The target was a ubiquitin-like domain-containing protein from Rhabditina, represented by a sequence that may be a single domain of it.

Target sequence: MDLNVIVYNKTRKLAGHSFKVAAPQAVTVAELKKLIEKTAGVPHALQCICYGSEQLEDSIRLEEIGVRSGYTIYSTPTLVEIPNLPNL

The binder was a 78-residue helical minibinder.

Starting sequence: SADMVRHLTRGLRRFVRRLNRKYGSPLFIELDRALARGASTEELERIGDRIVRLIAMSAKDLFLFQIGMIHLVPTIRQ

Folding the sequences together gives this model.
Amino acid sequence: MDLNVIVYNKTRKLAGHSFKVAAPQAVTVAELKKLIEKTAGVPHALQCICYGSEQLEDSIRLEEIGVRSGYTIYSTPTLVEIPNLPNL
Amino acid sequence: SADMVRHLTRGLRRFVRRLNRKYGSPLFIELDRALARGASTEELERIGDRIVRLIAMSAKDLFLFQIGMIHLVPTIRQ
């Protein structure tokens, strides 16, 4: 499946950069983090993968939650230091 | 895609109802109802901004709420 990935940078702005990732149909979140690391250089251990309002566990397969080719996924830094965000 | 909009909308409505159980604000009810009737992206953003400004949520809940809104609203506009 082809996914659109949006990555937030460490400046705490919501300005992300997006790119496409070609992944196996049965891709897990853990595998996706590694593909994102290959493409964007973000260490997989520092990634939090979000789809809509859900933070996804590493063992989840994207197909299990109904994600399909062409869908968008967010990769963000860990949630430890994300304050109130006045802008969307 | 229309499928992604429906999927994201269902997810956000479930999350907003959970936030209402936790924090107890009519703003969450207002957002849930706006999502159900297919309100404009401008109305959804206005309600979302009020939630963010007026309701003290945990850092995790606030982040997931904001990501859910950021994910859904531009997808509707496509």

The site was a surface of strands and loops that included target Y8, C50–Q55 and I65–T76, which the binder faced with helices 1 and 4. All structures and outcomes were computed, and binding was never measured. Each trial was compared with the parent sequence, the best design up to that point.

## Trial 1: M4E/A56R

For binding to the target, M4E/A56R was predicted to be beneficial. Binder M4 had rested against target Y71. Glutamate kept that contact and added a hydrogen bond to the backbone of target T72, plausibly anchoring the start of helix 1. Binder loop position 56 made no stable contact as either residue, although its contribution was not isolated. Both substitutions entered the parent sequence.

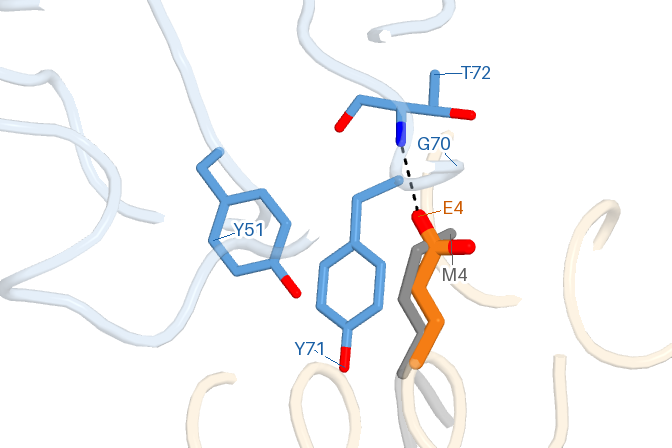
M4E beside target Y51, G70, Y71 and T72, with the old side chain in gray, the new in orange and target residues in blue. Dashes in these pictures mark polar contacts in a single prediction; the text counts only contacts that most of the models share.

## Trial 2: I67N/H71N

With I67N/H71N, predicted affinity was lowered relative to the parent sequence. In helix 4, I67 had packed against target Y8 and Y74, whereas N67 kept Y74 and hydrogen-bonded to Y8 and the G52 backbone. Binder N71 retained histidine's contacts with target G52 and Y74 but lost Y51 and T72. New hydrogen bonds from the binder backbone at G68 and I70 apparently did not compensate. The pair was discarded.

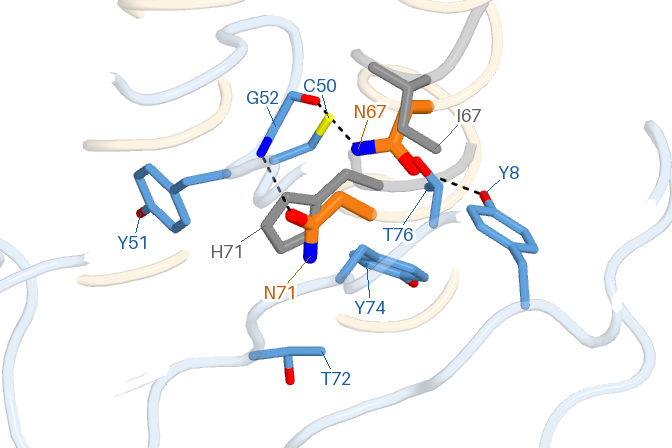
I67N/H71N with target Y8, Y51, G52, T72 and Y74.

## Trial 3: F63M/L64M

The computation for F63M/L64M gave weaker binding. In helix 4, F63 had contacted target C50, T76, L79 and L85; methionine kept T76 and L79 and reached Y8 instead of the others. Binder M64 added target C50 and E54 to leucine's contacts with S53 and Q55. The contacts did not clearly explain the loss, though flexible methionines may cost more to order. Neither was kept.

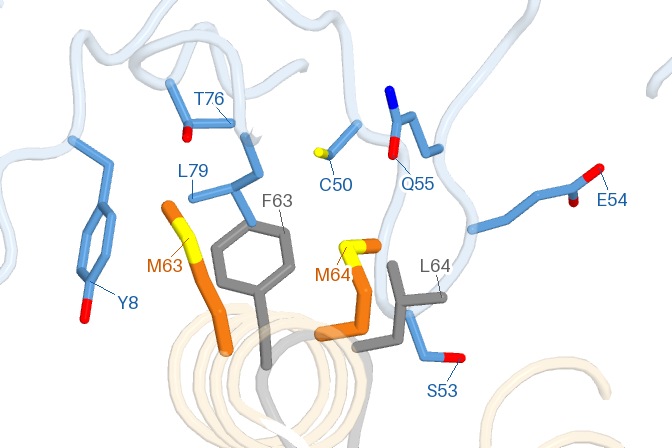
F63M/L64M with target Y8, C50, S53, Q55, T76 and L79.

## Trial 4: E4R/H71R

E4R/H71R was predicted to be strongly detrimental, and the binder could no longer be placed reliably. Binder E4 and H71 had both hydrogen-bonded to the target T72 backbone, and H71 had also lain against Y51, G52 and Y74. Long, cationic arginines may have fitted this shared patch poorly. The parent sequence was retained.

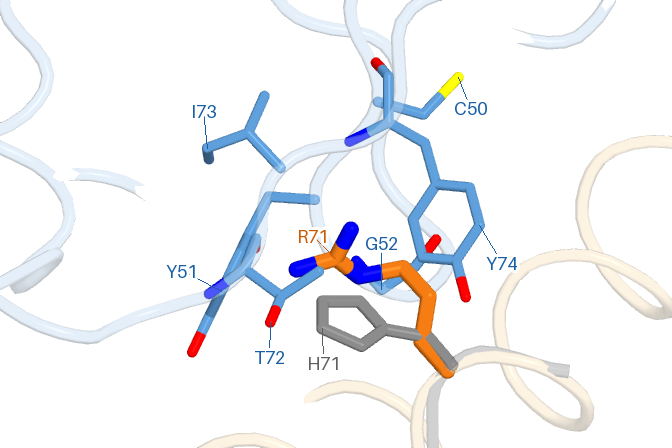
H71R laid onto the parent's pose, with target Y51, G52, T72 and Y74.

## Trial 5: K60R/F63L

K60R/F63L neither raised nor lowered predicted affinity appreciably. In helix 4, position 60 exchanged packing against target L79 for a hydrogen bond to Q55. Leucine at binder position 63 gave up the ring's contacts and met only target Y8, which binder I70 also reached. Binder H7 lost its hydrogen bond to target Y51. Gains and losses may have cancelled, and the pair was not adopted.

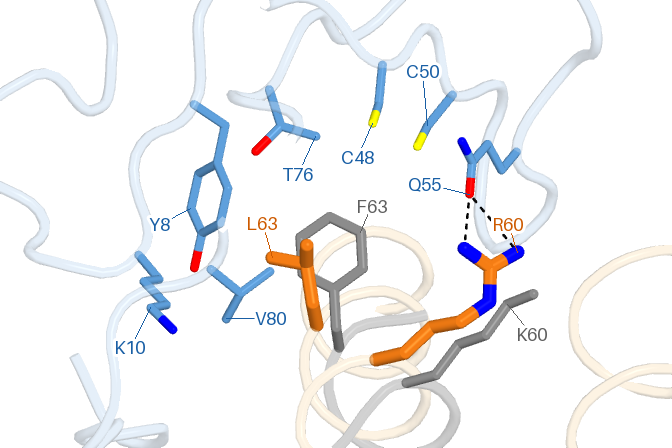
K60R/F63L with target Y8, C50, Q55 and T76.

## Trial 6: E4N/I67V

For E4N/I67V, the model returned much weaker binding and no dependable placement. Both side chains became shorter. Asparagine may not have reached the target T72 backbone as binder E4 had, and valine may have underfilled the space that binder I67 occupied beside target Y8 and Y74. Neither was carried forward.

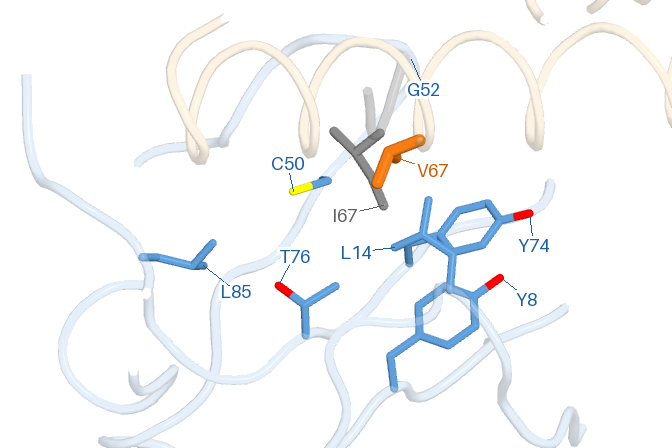
I67V with target Y8, C50, G52 and Y74.

## Trial 7: V52I/Q66M

In terms of predicted binding, V52I/Q66M was about neutral. Isoleucine gave binder position 52, in helix 3, a new contact with target P86. In helix 4, Q66 had hydrogen-bonded to the P86 backbone, which methionine could not do in the same way, and M66 only grazed target I82 and P86. One peripheral contact seemed to replace another, and the parent sequence stood.

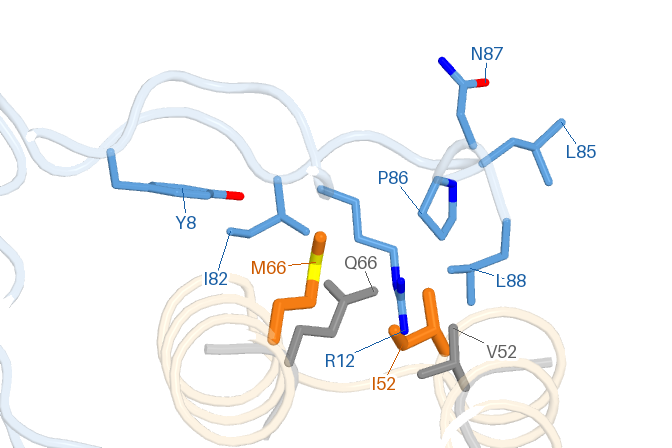
V52I/Q66M with target I82, L85 and P86.

## Trial 8: D3F/H71W

After D3F/H71W, modelled affinity fell sharply and the binding mode became uncertain. Binder D3, in helix 1, had only brushed target R68 and Y71, whereas binder H71 had sat closely among target Y51, G52, T72 and Y74. Tryptophan may have been too bulky there, although D3F could also have contributed. Both were dropped.

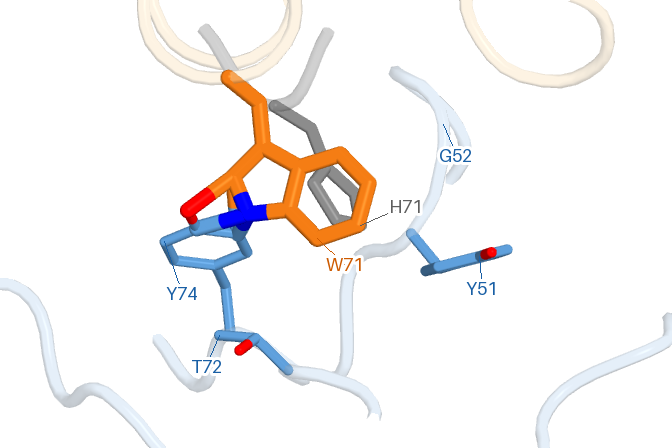
H71W with target Y51, G52, T72 and Y74.

## Trial 9: K60E/I70T

Weaker binding was computed for K60E/I70T. Binder K60 and I70 had packed against target L79 and Y74, respectively, and their replacements made only glancing contacts. Binder L64 also lost target S53. The smaller, polar threonine probably covered the tyrosine less well, and the charge reversal may have been unfavorable near target E81. The variant was set aside.

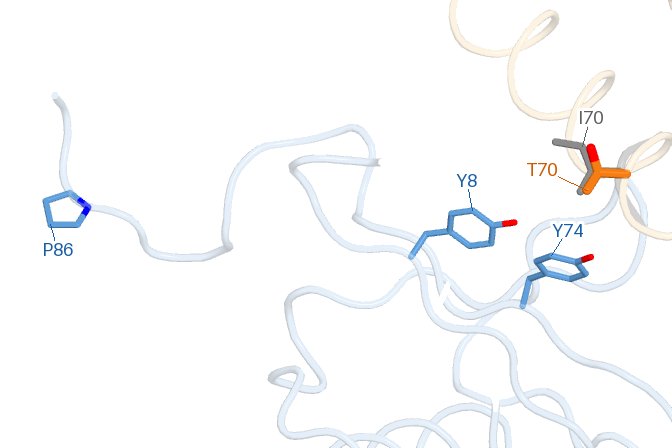
I70T with target Y8, Y74 and P86.

## Trial 10: N20L/I67N

N20L/I67N was predicted to benefit binding. Binder N67 gave up isoleucine's contact with target Y8, stayed against Y74 and hydrogen-bonded to the G52 backbone, an exposed polar group that isoleucine's side chain could not satisfy. The binder repositioned: its I70 left target Y74, and its H71 lost the Y51 contact and the G52 hydrogen bond.

Binder position 20 had no persistent target contact, but leucine may have stabilized helix 1. Since I67N had also appeared in trial 2, the opposite outcomes pointed to a cost from H71N, a benefit from N20L, or both. This variant became the parent sequence.

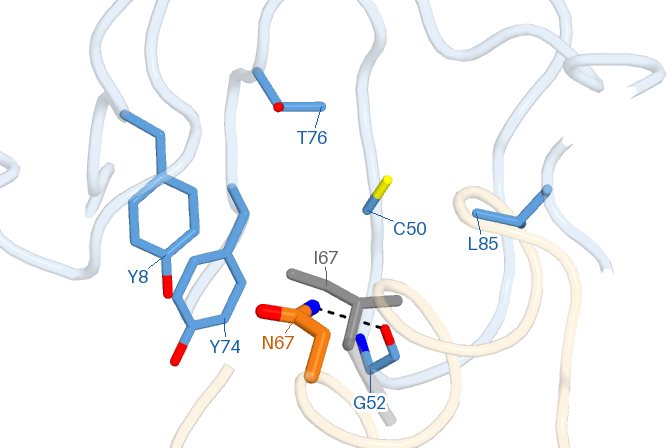
I67N with target Y8, C50, G52 and Y74.

## Trial 11: H7N/V73I

Against the new parent sequence, H7N/V73I greatly lowered predicted affinity. In helix 1, N7 preserved histidine's hydrogen bond and packing with target Y51, but lost G66 and the hydrogen bond to the I65 backbone. Binder loop position 73 remained off the interface. Despite contacts gained elsewhere, the result suggested that the imidazole mattered as a bridge across these target residues. Neither substitution was kept.

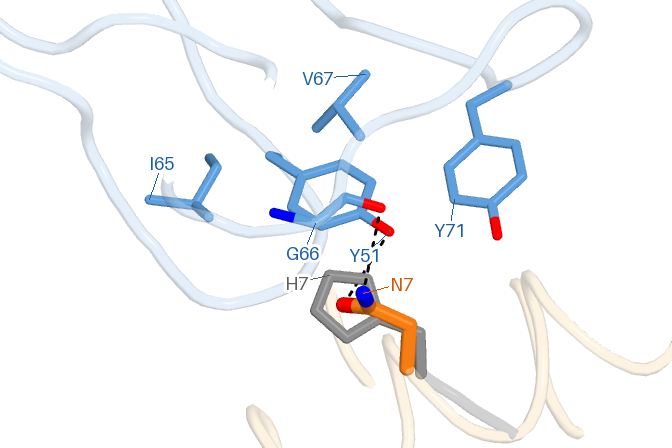
H7N with target Y51, I65 and G66.

## Trial 12: D3M/E4P

The prediction for D3M/E4P was far weaker binding, with no well-defined complex. Binder D3 had made only marginal contact with target Y71. Proline at binder position 4 removed the side chain that had lain against Y71 and hydrogen-bonded to the T72 backbone, a likely source of the loss. The parent sequence was unchanged.

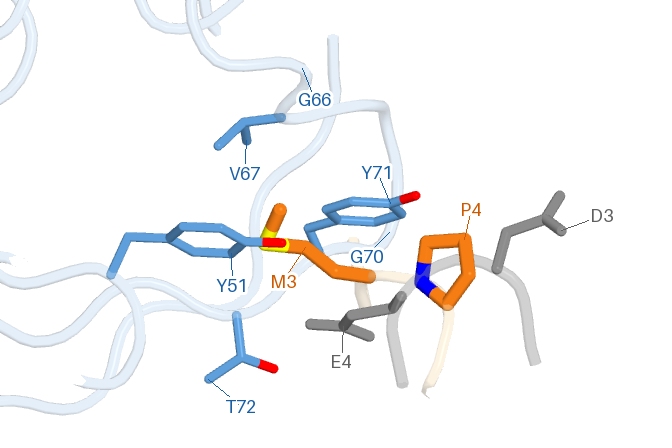
D3M/E4P laid onto the parent's pose, with target Y51, Y71 and T72.

## Trial 13: G11R/A59P

G11R/A59P was roughly neutral for modelled binding. In helix 1, G11 had skimmed target S53, whereas arginine packed against Y51 and E54 and formed a salt bridge with E54. In helix 4, proline lost alanine's contact with target L85. The binder shifted and gained other contacts, but these brought no net advantage, possibly because P59 offset them. The pair was not adopted.

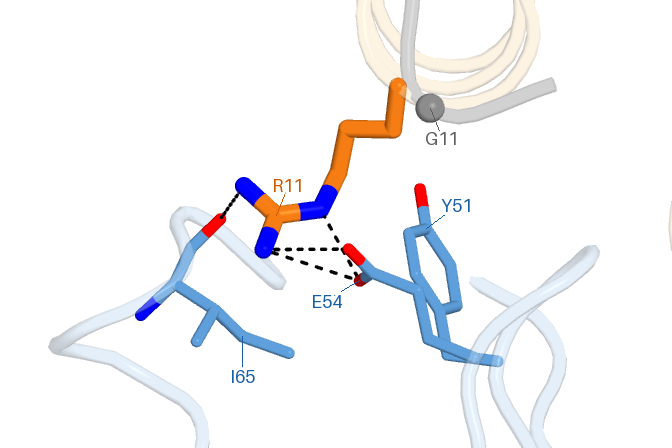
G11R with target Y51, E54 and I65.

## Trial 14: R14P/K60I

With R14P/K60I, expected affinity dropped steeply, and the model could not settle on a placement. Binder R14 had no stable target contact, but a proline in the middle of helix 1 probably disrupted it. K60I also replaced the long, charged side chain beside target L79 with a branched hydrophobic one. Both were discarded.

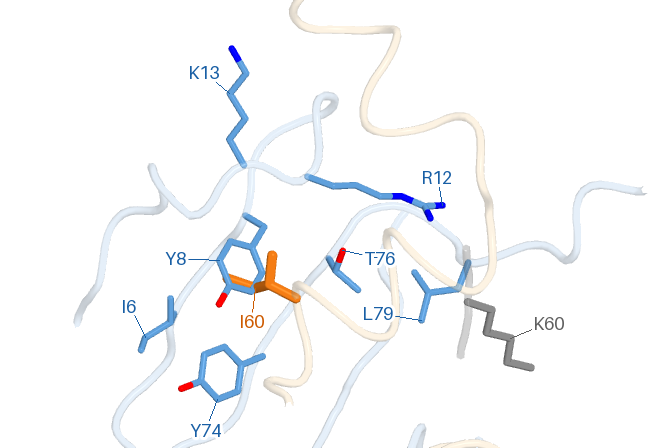
K60I laid onto the parent's pose, with target Y8, T76 and L79.

## Trial 15: L8P/L64I

Computed binding for L8P/L64I was much weaker, and the complex was poorly determined. Binder L8 had rested on target Y51, so proline likely both removed packing and distorted helix 1. Isoleucine may also have fitted less well than binder L64 against target S53 and L79. Neither was retained.

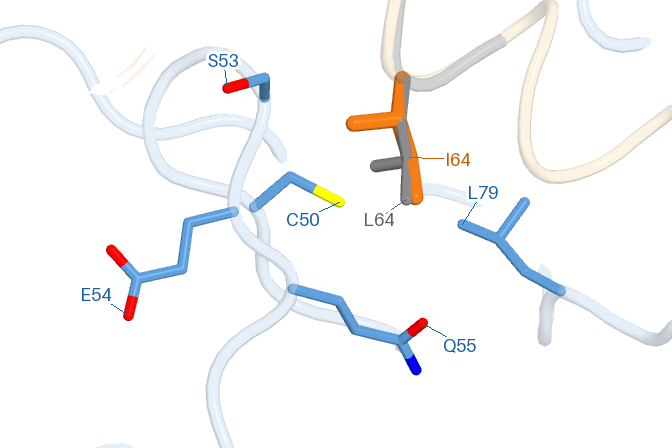
L64I laid onto the parent's pose, with target C50, S53, Q55 and L79.

## Trial 16: R56K/P74E

As far as predicted binding went, R56K/P74E made little difference. Neither binder loop position engaged the target steadily before or after, which probably explained the tolerance. The binder nevertheless moved: its H7 lost the hydrogen bond to target Y51 and gained contact with Y71, while its G68 and M69 engaged target G52 and L88, respectively. The parent sequence stood.

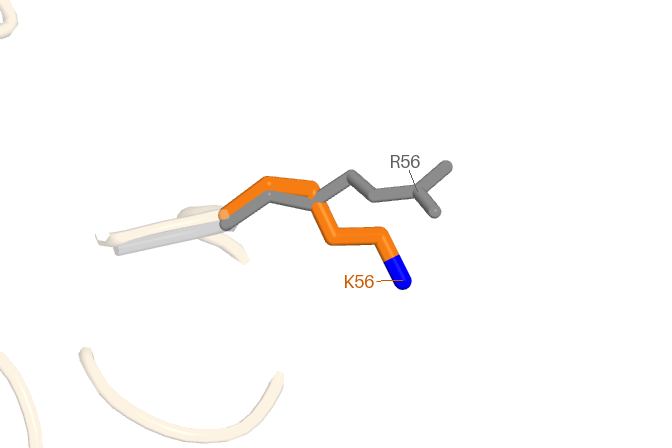
R56K, shown with the old binder laid onto the new pose and no target residue near enough to draw.

## Trial 17: F15L/G68A

F15L/G68A lowered predicted affinity markedly and left the binder's position unresolved. F15, in helix 1, had packed against target S53, and G68, in helix 4, had lightly touched target G52 and S53. Leucine may have covered this loop less well, and even alanine's methyl group may have obstructed the close approach of helix 4. The pair was dropped.

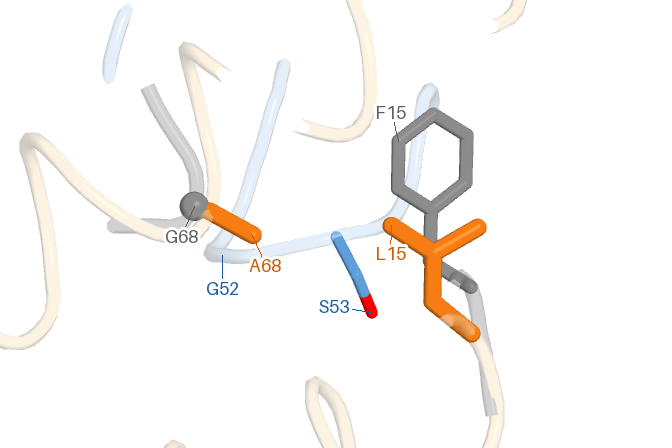
F15L/G68A with target G52 and S53.

## Trial 18: L64Y/N67D

The calculation for L64Y/N67D indicated far weaker binding, without a trustworthy arrangement of the chains. Tyrosine may have crowded the space that binder L64 filled beside target S53 and L79. Aspartate resembled binder N67 in shape but lacked its amide donor, and may have placed an unsatisfied charge against the target G52 backbone. Neither was carried forward.

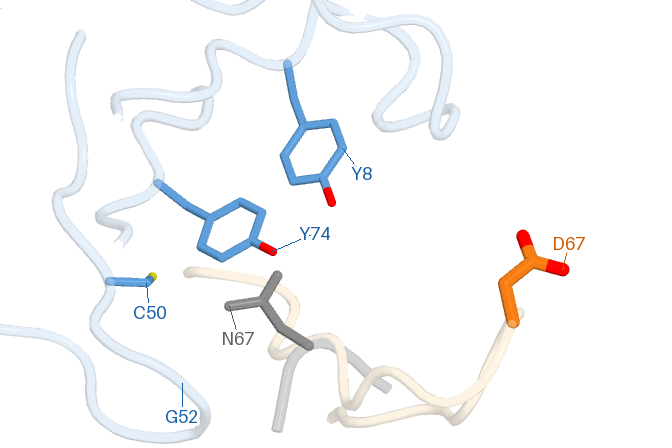
N67D laid onto the parent's pose, with target Y8, C50, G52 and Y74.

## Trial 19: L12Q/K60L

L12Q/K60L was predicted to be highly detrimental, again with no reliable placement. Binder L12 had scarcely contacted target S53, so glutamine may have acted by loosening the packing of helix 1 within the binder. Leucine at binder position 60, beside target L79, lacked lysine's charge. Every variant that removed this charge had fared worse, though always alongside another substitution. The parent sequence was retained.

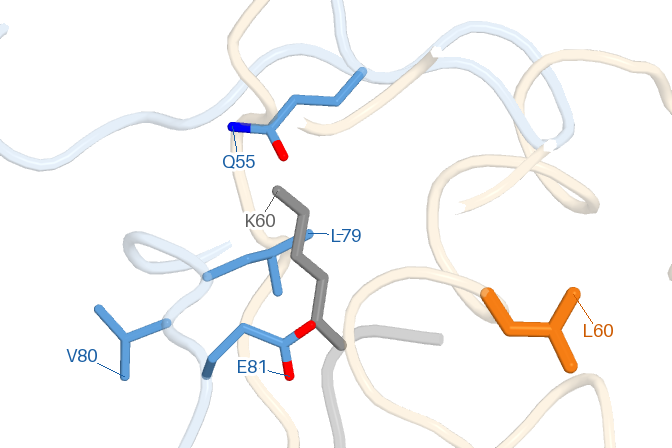
K60L laid onto the parent's pose, with target Q55, L79, V80 and E81.

## Resulting design and target preferences

The best design came from trial 10 and carried M4E/N20L/A56R/I67N. It was predicted to bind far better than the starting sequence, with a confidently modelled interface.

Final sequence: SADEVRHLTRGLRRFVRRLLRKYGSPLFIELDRALARGASTEELERIGDRIVRLIRMSAKDLFLFQNGMIHLVPTIRQ

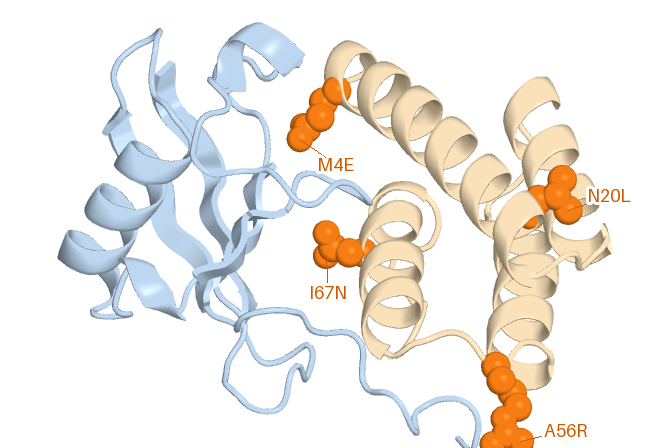
The final complex, with the target in pale blue, the binder in pale orange and side chains that differ from the start as orange spheres.

Because substitutions came in pairs, preferences at single positions remained inferences. On binder helix 1, the predictions favored glutamate at 4 against target Y71 and the T72 backbone, histidine at 7 bridging Y51, I65 and G66, and hydrophobic L8 and F15 against Y51 and S53.

On binder helix 4, they favored a neutral amide at 67 for the target G52 backbone, leucine at 64 against S53 and L79, and glycine at 68. Binder F63 covered target Y8, T76 and L79, although leucine was tolerated there alongside K60R. Position 60 appeared to suit a long cationic side chain. Nearby, target E81 formed a salt bridge with binder K22 and a hydrogen bond with binder S58, while binder D61 remained an untested like-charge neighbor. Binder H71 was not among the principal final contacts, but every variant replacing it had fared worse.

Overall, the predictions favored hydrophobic packing combined with well-placed hydrogen bonds to the target's exposed backbone. They disfavored prolines in helix 1, bulkier residues at binder positions 64, 68 and 71, an acid at 67, and loss of the positive charge at 60.